Side-chain replacements in an antibody Fv against a Burkholderia XRE family regulator

The target was a putative XRE family transcriptional regulator from the Burkholderia cepacia complex, possibly a single domain of it, with the sequence: MHTSKTISALRTKAKLTQKQIASALGCSQPHVHYLEHGDVKKPRTSAAMVDGLKALCAKHGVPVVQ

The starting antibody Fv had these heavy and light variable domains: VH: QVQLVESGGGLIQPGGSLRLSCAVSGFIFRGYWQTWVRQAPGKGLEWVSVITLISTTKYADSVVGRFTISRDNSKNTLYLQMNSLRAEDTAVYYCASITVGGDKPFAFQYWGQGTLVTVSS VL: DIQMTQSPSTLSASVGDRVTITCRASQSIDSELAWYQQKPGKAPKLLIYDASKLQSGVPSRFSGSGSGTEFTLTISSLQPDDFATYYCQQGYGKFVYTFGQGTKVDIK

Folding the sequences together gives this model.
Amino acid sequence: MHTSKTISALRTKAKLTQKQIASALGCSQPHVHYLEHGDVKKPRTSAAMVDGLKALCAKHGVPVVQ
Amino acid sequence: QVQLVESGGGLIQPGGSLRLSCAVSGFIFRGYWQTWVRQAPGKGLEWVSVITLISTTKYADSVVGRFTISRDNSKNTLYLQMNSLRAEDTAVYYCASITVGGDKPFAFQYWGQGTLVTVSS
Amino acid sequence: DIQMTQSPSTLSASVGDRVTITCRASQSIDSELAWYQQKPGKAPKLLIYDASKLQSGVPSRFSGSGSGTEFTLTISSLQPDDFATYYCQQGYGKFVYTFGQGTKVDIK
Repeated sequence: MHTSKTISALRTKAKLTQKQIASALGCSQPHVHYLEHGDVKKPRTSAAMVDGLKALCAKHGVPVVQ
Repeated sequence: QVQLVESGGGLIQPGGSLRLSCAVSGFIFRGYWQTWVRQAPGKGLEWVSVITLISTTKYADSVVGRFTISRDNSKNTLYLQMNSLRAEDTAVYYCASITVGGDKPFAFQYWGQGTLVTVSS
Repeated sequence: DIQMTQSPSTLSASVGDRVTITCRASQSIDSELAWYQQKPGKAPKLLIYDASKLQSGVPSRFSGSGSGTEFTLTISSLQPDDFATYYCQQGYGKFVYTFGQGTKVDIK
């Protein structure tokens, strides 16, 4: 999964804000911002976060970005 | 067809343990926060615990340290492990699914029919 | 914790009456309030979310209003099917939830 691009797809295709994504996942908005726009080229996303993003994508009909 | 079915309730002595299960079908289970709500006989609704999409958990003060919520997304099943049970834990226990994301605030959209837990000497 | 206080605790009304139930929060919860109906021996059913939005499949005689600390559920014309207990619930902050103590609506 490409975490940064998947979050961007949720924002652009499902019209969700970072705050709404964070609220749905159960994490902070700054954490979502870090995953989408962090300076680290390959941010390490936990398995729980990967599962949460997949679930949110499925709910909104947004393809996960590989 | 949305369906939530609780099981595992029964009669138990104080200090005992029970594990409740909630089998879910008819929607994308892992796409919802899952929660337990209880209702003592003749009383109002009391929130017990919640588990998020990323498996973060929270508990009411009355049960923290004694109860553990968990989910198995591969089995579409929510659990509540209840330890050190007390008489005041006597209630019907409902599972419910919380709508998250989009334009909706957090509301308890789907409910099971409940399972009775009786804690009595 | 955010306390939710309902009034009245019990009311009696006739079919066709306009019924109003009030819920007060101990601090502002913006519009993050839901209303539920519960009939004896049954699970609660969601009626209203986000203070004023009608859940799919709920009759239009139900409506909700309010923001901040004061919220109202209104049944414009009470029907026999509306004999039940009603609960408000806050979800402000999304990790902790509090219900009001309930309002029982008895049909005369």

Residues are numbered sequentially along each chain, without an antibody numbering scheme, and the binder's are marked heavy or light. All structures and binding outcomes here were computed, and none was checked by experiment.

The site on the target comprised two stretches. One included helical Ala14, Gln20, Ser23, Ala24 and Leu25, with loop residues Lys15, Leu16, Gly26 and Cys27. The other was helical and included Ala48, Met49, Asp51, Gly52, Ala55, Leu56, Ala58, Lys59 and His60.

In the starting model, heavy Ile28 and Arg30 of CDR-H1 rested against target Ala58 and Ala55, respectively. Heavy Trp33 covered target Ala24 and Gly26 and hydrogen-bonded to the backbone of that alanine. In CDR-H2, heavy Thr52, Leu53 and Ile54 lay along target Leu25 and Gly26, with the isoleucine also reaching target Ala48 and Met49. In CDR-H3, heavy Val100 met target Ala24 and made a backbone hydrogen bond to target Lys59. Heavy Phe106 and light Lys94 lay against target Ser23, and light Phe95 against target Gly26. Each trial was built on and compared with the best design up to that point, called the baseline.

1. Note on methionine in place of heavy Thr52: predicted binding went down. The threonine had sat against target Gly26, and the variant could not be placed on the target with confidence. Methionine exchanges a short, branched side chain with a hydroxyl for a longer, flexible one, which the interface as it then stood may not have accommodated. The starting design remained the baseline.

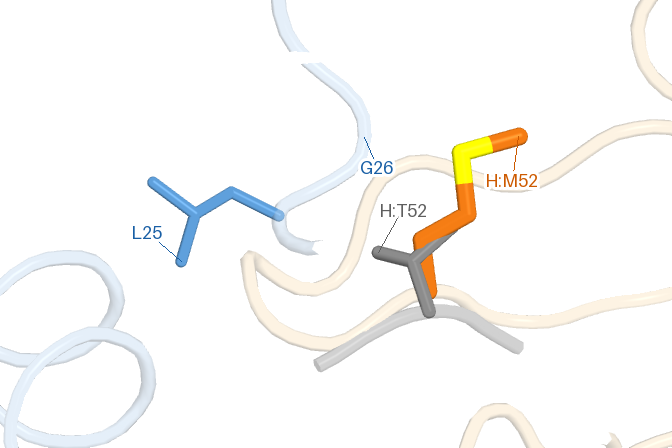
Methionine in place of heavy Thr52 near target Leu25 and Gly26, with the old side chain in gray, the new one in orange and target residues in blue. Here and below, any dashes link polar atoms that lie close in one sampled model; the text follows the consensus of the predictions, so the two can differ.

2. Introduced into the baseline, tyrosine in place of heavy Ile54 produced a large loss in predicted binding. The isoleucine had paired its backbone with that of target Leu25 while its side chain nestled among target Leu25, Ala48 and Met49. No reliable binding geometry emerged for the tyrosine variant. A long, rigid ring with a polar tip plausibly fitted this nonpolar patch poorly and disturbed the backbone pairing as well. The isoleucine stayed.

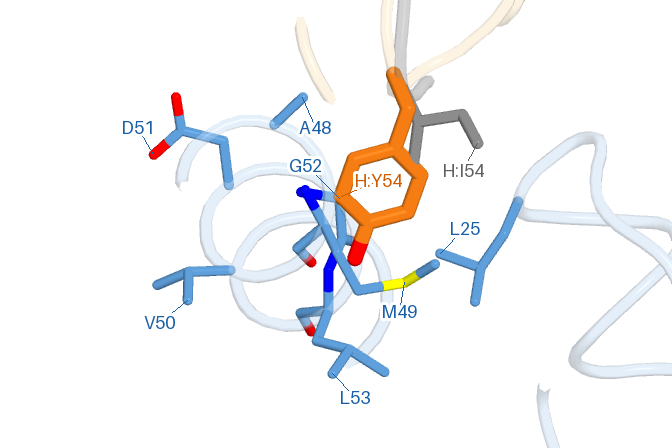
Tyrosine in place of heavy Ile54, overlaid on the earlier design's pose, with target residues including Leu25, Ala48 and Met49.

3. Arginine in place of heavy Thr52 was likely a major setback. Where the threonine had contacted target Gly26, the model could not settle on a position for the variant. Glycine offers no side chain to pair with a charge, so one inference is that a bulky cation was costly to bury there. The replacement was dropped.

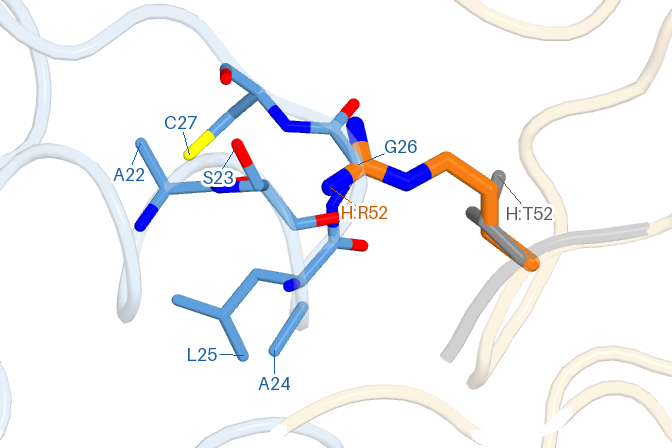
Arginine in place of heavy Thr52, overlaid on the earlier design's pose, with target Ala22 through Cys27.

4. Note on tryptophan in place of heavy Tyr32 and arginine in place of heavy Gly101: modelled binding went down. The tyrosine had only grazed target Lys59, and the glycine had brushed target Ala24 and His60. The variant's contacts were uncertain. Both replacements added bulk, and the arginine also brought positive charge toward the region of target Lys59, but their effects could not be separated. Neither was kept.

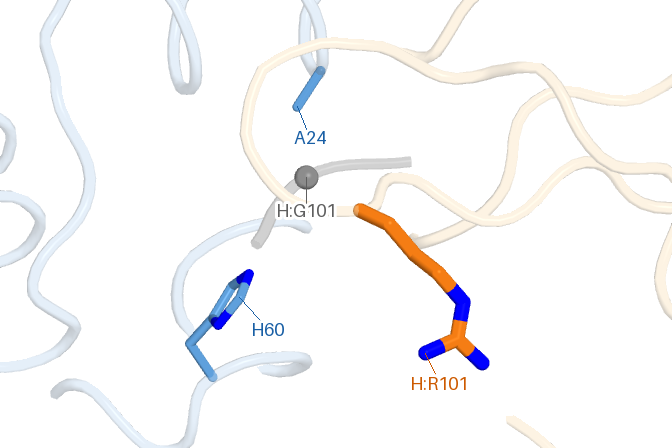
Arginine in place of heavy Gly101, overlaid on the earlier design's pose, with target Ala24 and His60.

5. Introduced together, alanine in place of heavy Leu53 and glutamine in place of light Phe95 produced a large loss in computed binding. The leucine had rested on target Leu25 and the phenylalanine on target Gly26, and the variant had no dependable placement. Shortening one side chain and making the other polar probably stripped nonpolar cover from the end of this target helix, although either change might have dominated. The baseline was unchanged.

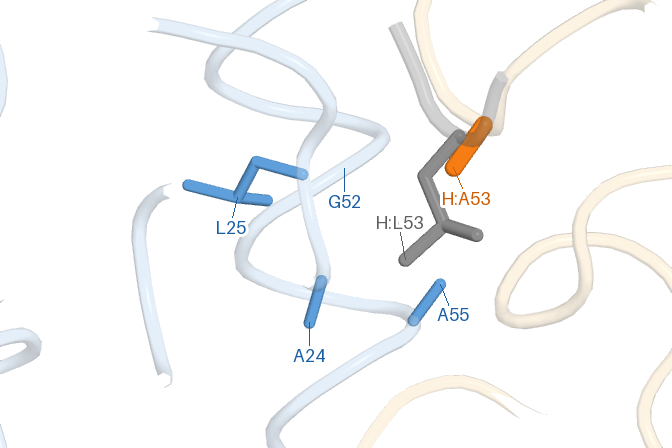
Alanine in place of heavy Leu53, overlaid on the earlier design's pose, with target Ala24, Leu25, Gly52 and Ala55.

6. Methionine in place of heavy Gly31, with glycine in place of heavy Leu53, was likely a severe setback. Heavy Gly31 had made only marginal contact with target Ala55 and Lys59, whereas the leucine had lain against target Leu25. The new complex was too uncertain to interpret. As in trial 5, a large loss accompanied removal of the leucine, which suggested that its side chain mattered, but neither trial changed it alone. Both replacements were discarded.

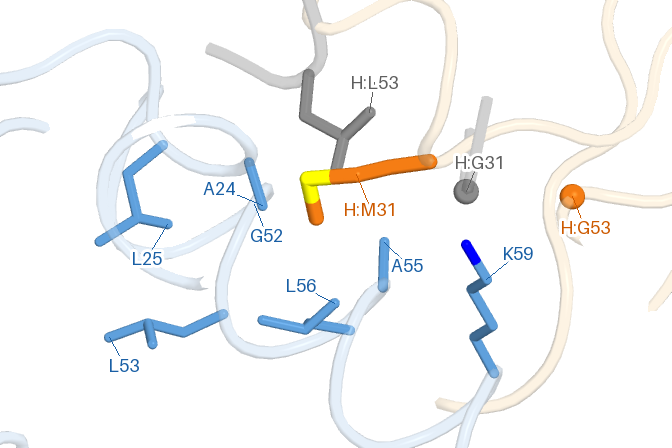
Methionine in place of heavy Gly31 and glycine in place of heavy Leu53, with target residues including Leu25, Ala55 and Lys59.

7. Note on glutamine in place of heavy Gly31 and serine in place of heavy Asp103: predicted binding stayed about level. The glutamine settled against target Ala55 and Lys59, which the glycine had scarcely reached. The serine brushed target Gln20 and Ser23, whereas the aspartate had lacked a consistent partner. The added contact brought no clear benefit, perhaps because confining a flexible, polar side chain has its own cost. The pair was not adopted.

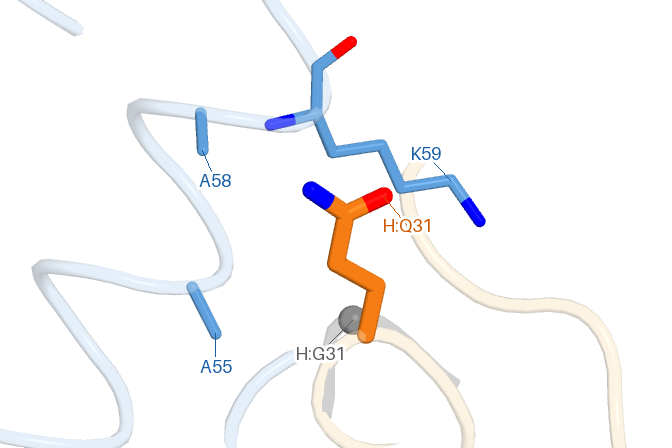
Glutamine in place of heavy Gly31, with target Ala55, Ala58 and Lys59.

8. Introduced into the baseline, lysine in place of heavy Arg30 produced essentially no net change in predicted binding. The lysine leaned on target Ala55 as the arginine had. Both residues carry a positive charge on a long aliphatic stem, so they presumably presented much the same surface to the alanine. The baseline kept its arginine.

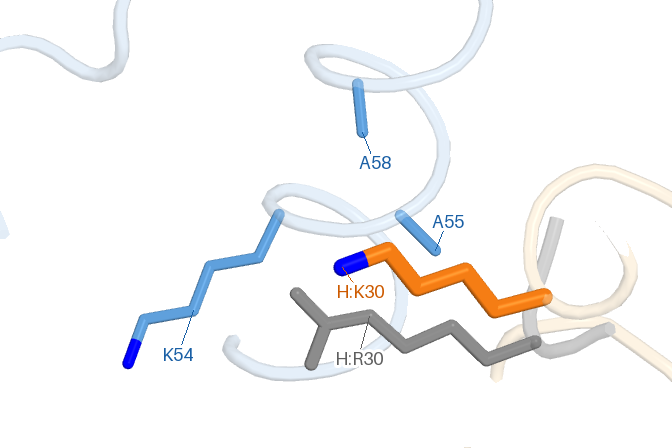
Lysine in place of heavy Arg30, with target Lys54, Ala55 and Ala58.

9. Threonine in place of heavy Arg30 was likely a wash. The shorter side chain only skimmed target Ala55, against which the arginine had rested. Giving up the charge and much of that contact had little effect, suggesting that neither contributed much. Again the baseline stood.

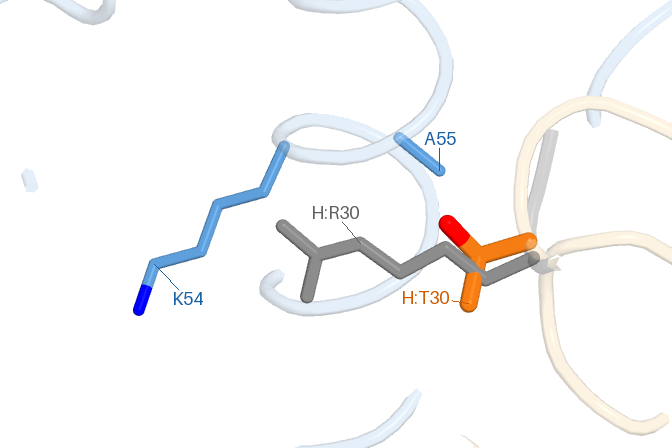
Threonine in place of heavy Arg30, with target Lys54 and Ala55.

10. Note on proline in place of heavy Thr99 and leucine in place of heavy Gly102: computed binding went down sharply. The threonine had lightly touched target Lys59, and the glycine target Leu16, Gln20 and His60. Such faint contacts did not explain the loss, and the variant gave no trustworthy arrangement to inspect. Adding a proline and removing a glycine both restrict the backbone, so either might have distorted CDR-H3. Neither was carried forward.

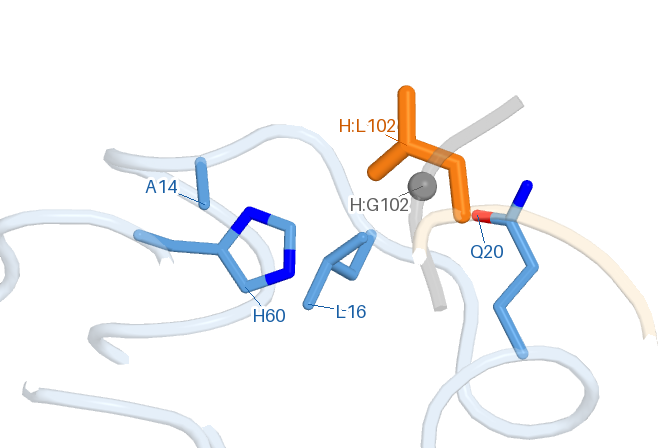
Leucine in place of heavy Gly102, with target Ala14, Leu16, Gln20 and His60.

11. Introduced into the baseline, lysine in place of heavy Arg30 and serine in place of heavy Gly31 produced a large loss in modelled binding. The arginine had lain on target Ala55 and the glycine had grazed target Ala55 and Lys59, but the variant's position was unresolved. Because the lysine alone had been neutral, suspicion fell on the serine or on the combination. Simple crowding was a poor explanation, since the larger glutamine had been tolerated there in trial 7. The pair was set aside.

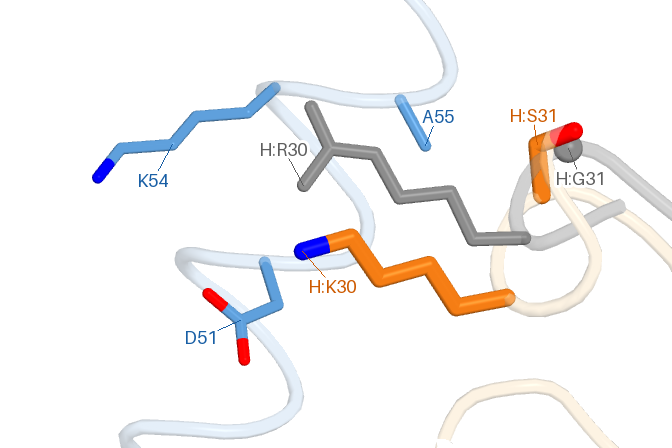
Lysine in place of heavy Arg30 and serine in place of heavy Gly31, with target Asp51, Lys54 and Ala55.

12. Lysine in place of heavy Asp103, with arginine in place of light Tyr97, was likely an improvement. The aspartate had made no lasting contact, and the lysine just reached target Gln20. Light position 97 had no regular partner on the target before or after. These contacts explained little; the shift toward positive charge or a change in loop support might have helped, and neither replacement could be credited alone. Both entered the baseline.

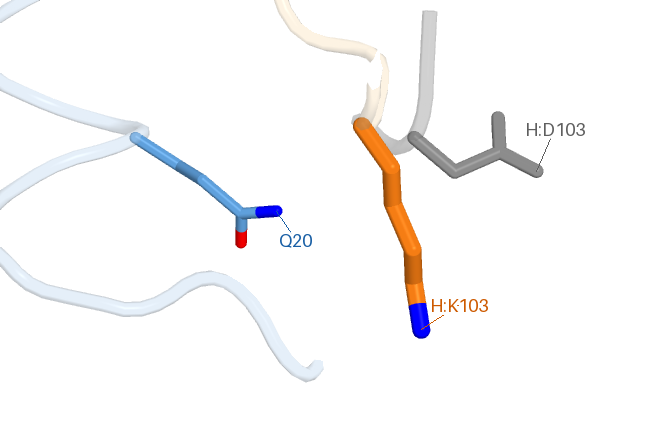
Lysine in place of heavy Asp103, with target Gln20.

13. Note on lysine in place of heavy Arg30 and arginine in place of heavy Gly31: expected binding fell steeply. In the baseline, heavy Arg30 still rested on target Ala55, and the glycine lay at the fringe of target Ala55 and Lys59. The variant could not be positioned reliably. Repulsion between the new arginine and target Lys59 was possible, but would not account for the similar result with serine in trial 11. Changing these neighbors together may instead have upset the shape of CDR-H1. Neither replacement was retained.

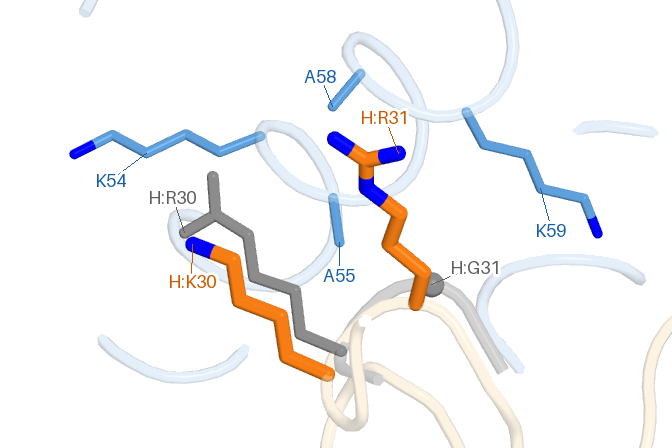
Arginine in place of heavy Gly31 and lysine in place of heavy Arg30, with target Lys54, Ala55, Ala58 and Lys59.

14. Introduced into the baseline, phenylalanine in place of heavy Ile28 and aspartate in place of heavy Thr99 produced a gain in predicted binding. By then the isoleucine hardly reached target Ala58, whereas the phenylalanine spread across target Ala55, Ala58 and Lys59. Small alanines and a lysine's stem can make a good seat for an aromatic ring. The aspartate turned the threonine's glancing contact with target Lys59 into a salt bridge. Heavy Arg30 lost its contact with target Ala55, which trial 9 had suggested was dispensable. Both replacements made chemical sense, though their shares were unknown, and both were carried forward.

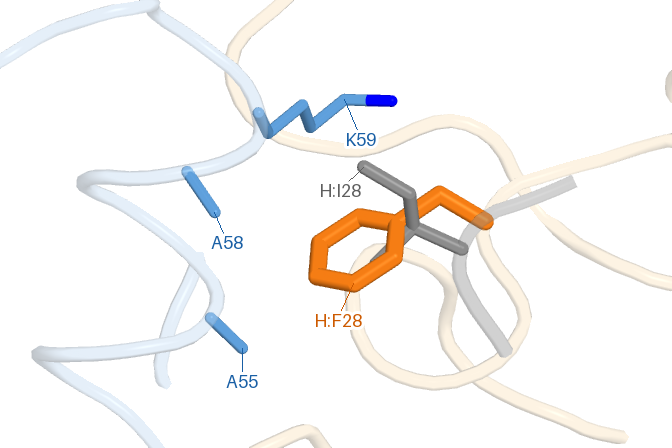
Phenylalanine in place of heavy Ile28, with target Ala55, Ala58 and Lys59.

15. Methionine in place of heavy Thr52, made on this baseline, was likely a large improvement. The threonine had contacted target Gly26 and hydrogen-bonded to the backbone of target Leu25; the methionine kept only the Gly26 contact. Around it, heavy Leu53 gained a backbone-to-backbone hydrogen bond with target Leu25 and a contact with target Ala24, and heavy Tyr32 closed onto target Lys59. In exchange, heavy Trp33 and light Phe95 came away from target Gly26, and heavy Val100 from target Ala24. The benefit therefore seemed to come from a reseating of the interface. The same replacement had lowered predicted binding in trial 1, so its value apparently depended on some or all of the changes from trials 12 and 14. It joined the baseline.

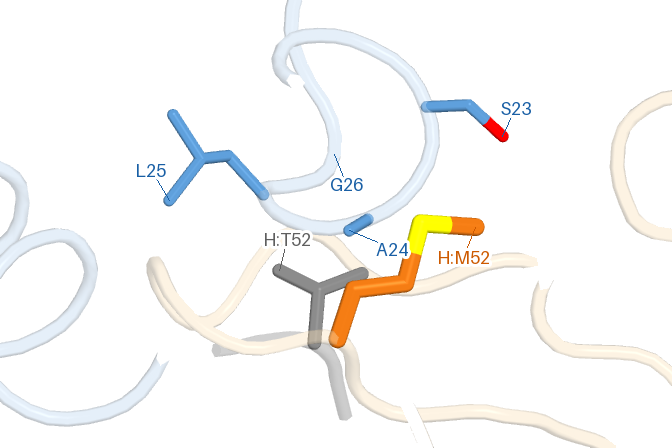
Methionine in place of heavy Thr52, with target Ser23, Ala24, Leu25 and Gly26.

16. Note on proline in place of heavy Phe28: predicted binding went far down. The ring had covered target Ala55, Ala58 and Lys59, while the proline held no stable contact with the target. This supported a role for the aromatic ring, although proline might also have altered the loop's backbone. The phenylalanine was kept.

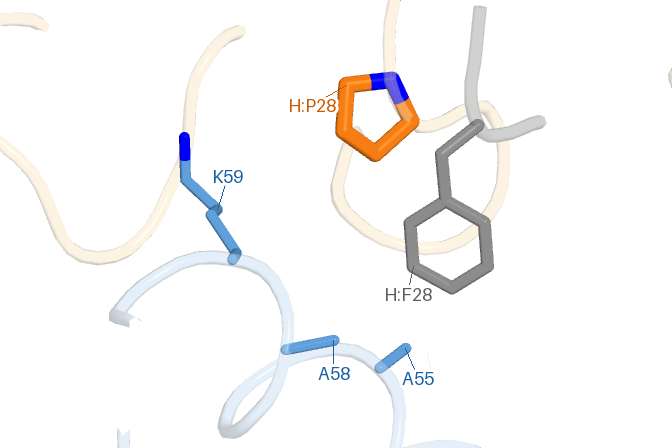
Proline in place of heavy Phe28, with target Ala55, Ala58 and Lys59.

The best design overall came from trial 15 and was predicted to bind far better than the starting Fv. It carried heavy Phe28, Met52, Asp99 and Lys103 together with light Arg97, and its interface was modelled with confidence.

Its sequence was: VH: QVQLVESGGGLIQPGGSLRLSCAVSGFFFRGYWQTWVRQAPGKGLEWVSVIMLISTTKYADSVVGRFTISRDNSKNTLYLQMNSLRAEDTAVYYCASIDVGGKKPFAFQYWGQGTLVTVSS VL: DIQMTQSPSTLSASVGDRVTITCRASQSIDSELAWYQQKPGKAPKLLIYDASKLQSGVPSRFSGSGSGTEFTLTISSLQPDDFATYYCQQGYGKFVRTFGQGTKVDIK

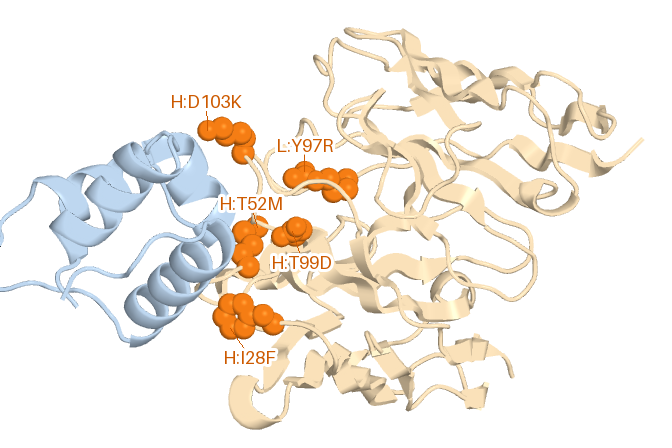
The whole final complex, with the target in pale blue, the binder in pale orange and the side chains that differ from the start as orange spheres.

The predictions favored an interface carried by the heavy chain. Along target Ala55 to His60, they favored an aromatic ring at heavy 28 over the alanines, paired with an acid at heavy 99 facing target Lys59, to which heavy Tyr32 also hydrogen-bonded. Heavy Val100 lay against target Leu56 and Lys59, and the backbone from heavy Val100 through Gly102 hydrogen-bonded to target His60. Lysine at heavy 103, tested only alongside light Arg97, reached the backbone of target Ala14 and Lys15 in the final model.

Around target Ala24 to Gly26, the models favored nonpolar side chains combined with hydrogen bonds to the target's backbone. Heavy Trp33 bonded to target Ala24 and heavy Thr56 to target Gly26, while aliphatic heavy Leu53 and Ile54 paired their backbones with target Leu25. Methionine at heavy 52 was favored only with the other retained replacements present.

Heavy 30 tolerated lysine or threonine when changed alone. The predictions argued against arginine at heavy 52, tyrosine at heavy 54 and proline at heavy 28. On the less certain evidence of paired replacements, they also argued against shortening heavy Leu53, changing heavy 30 and 31 together, and putting proline at heavy 99 or bulky side chains in place of heavy Gly101 and Gly102.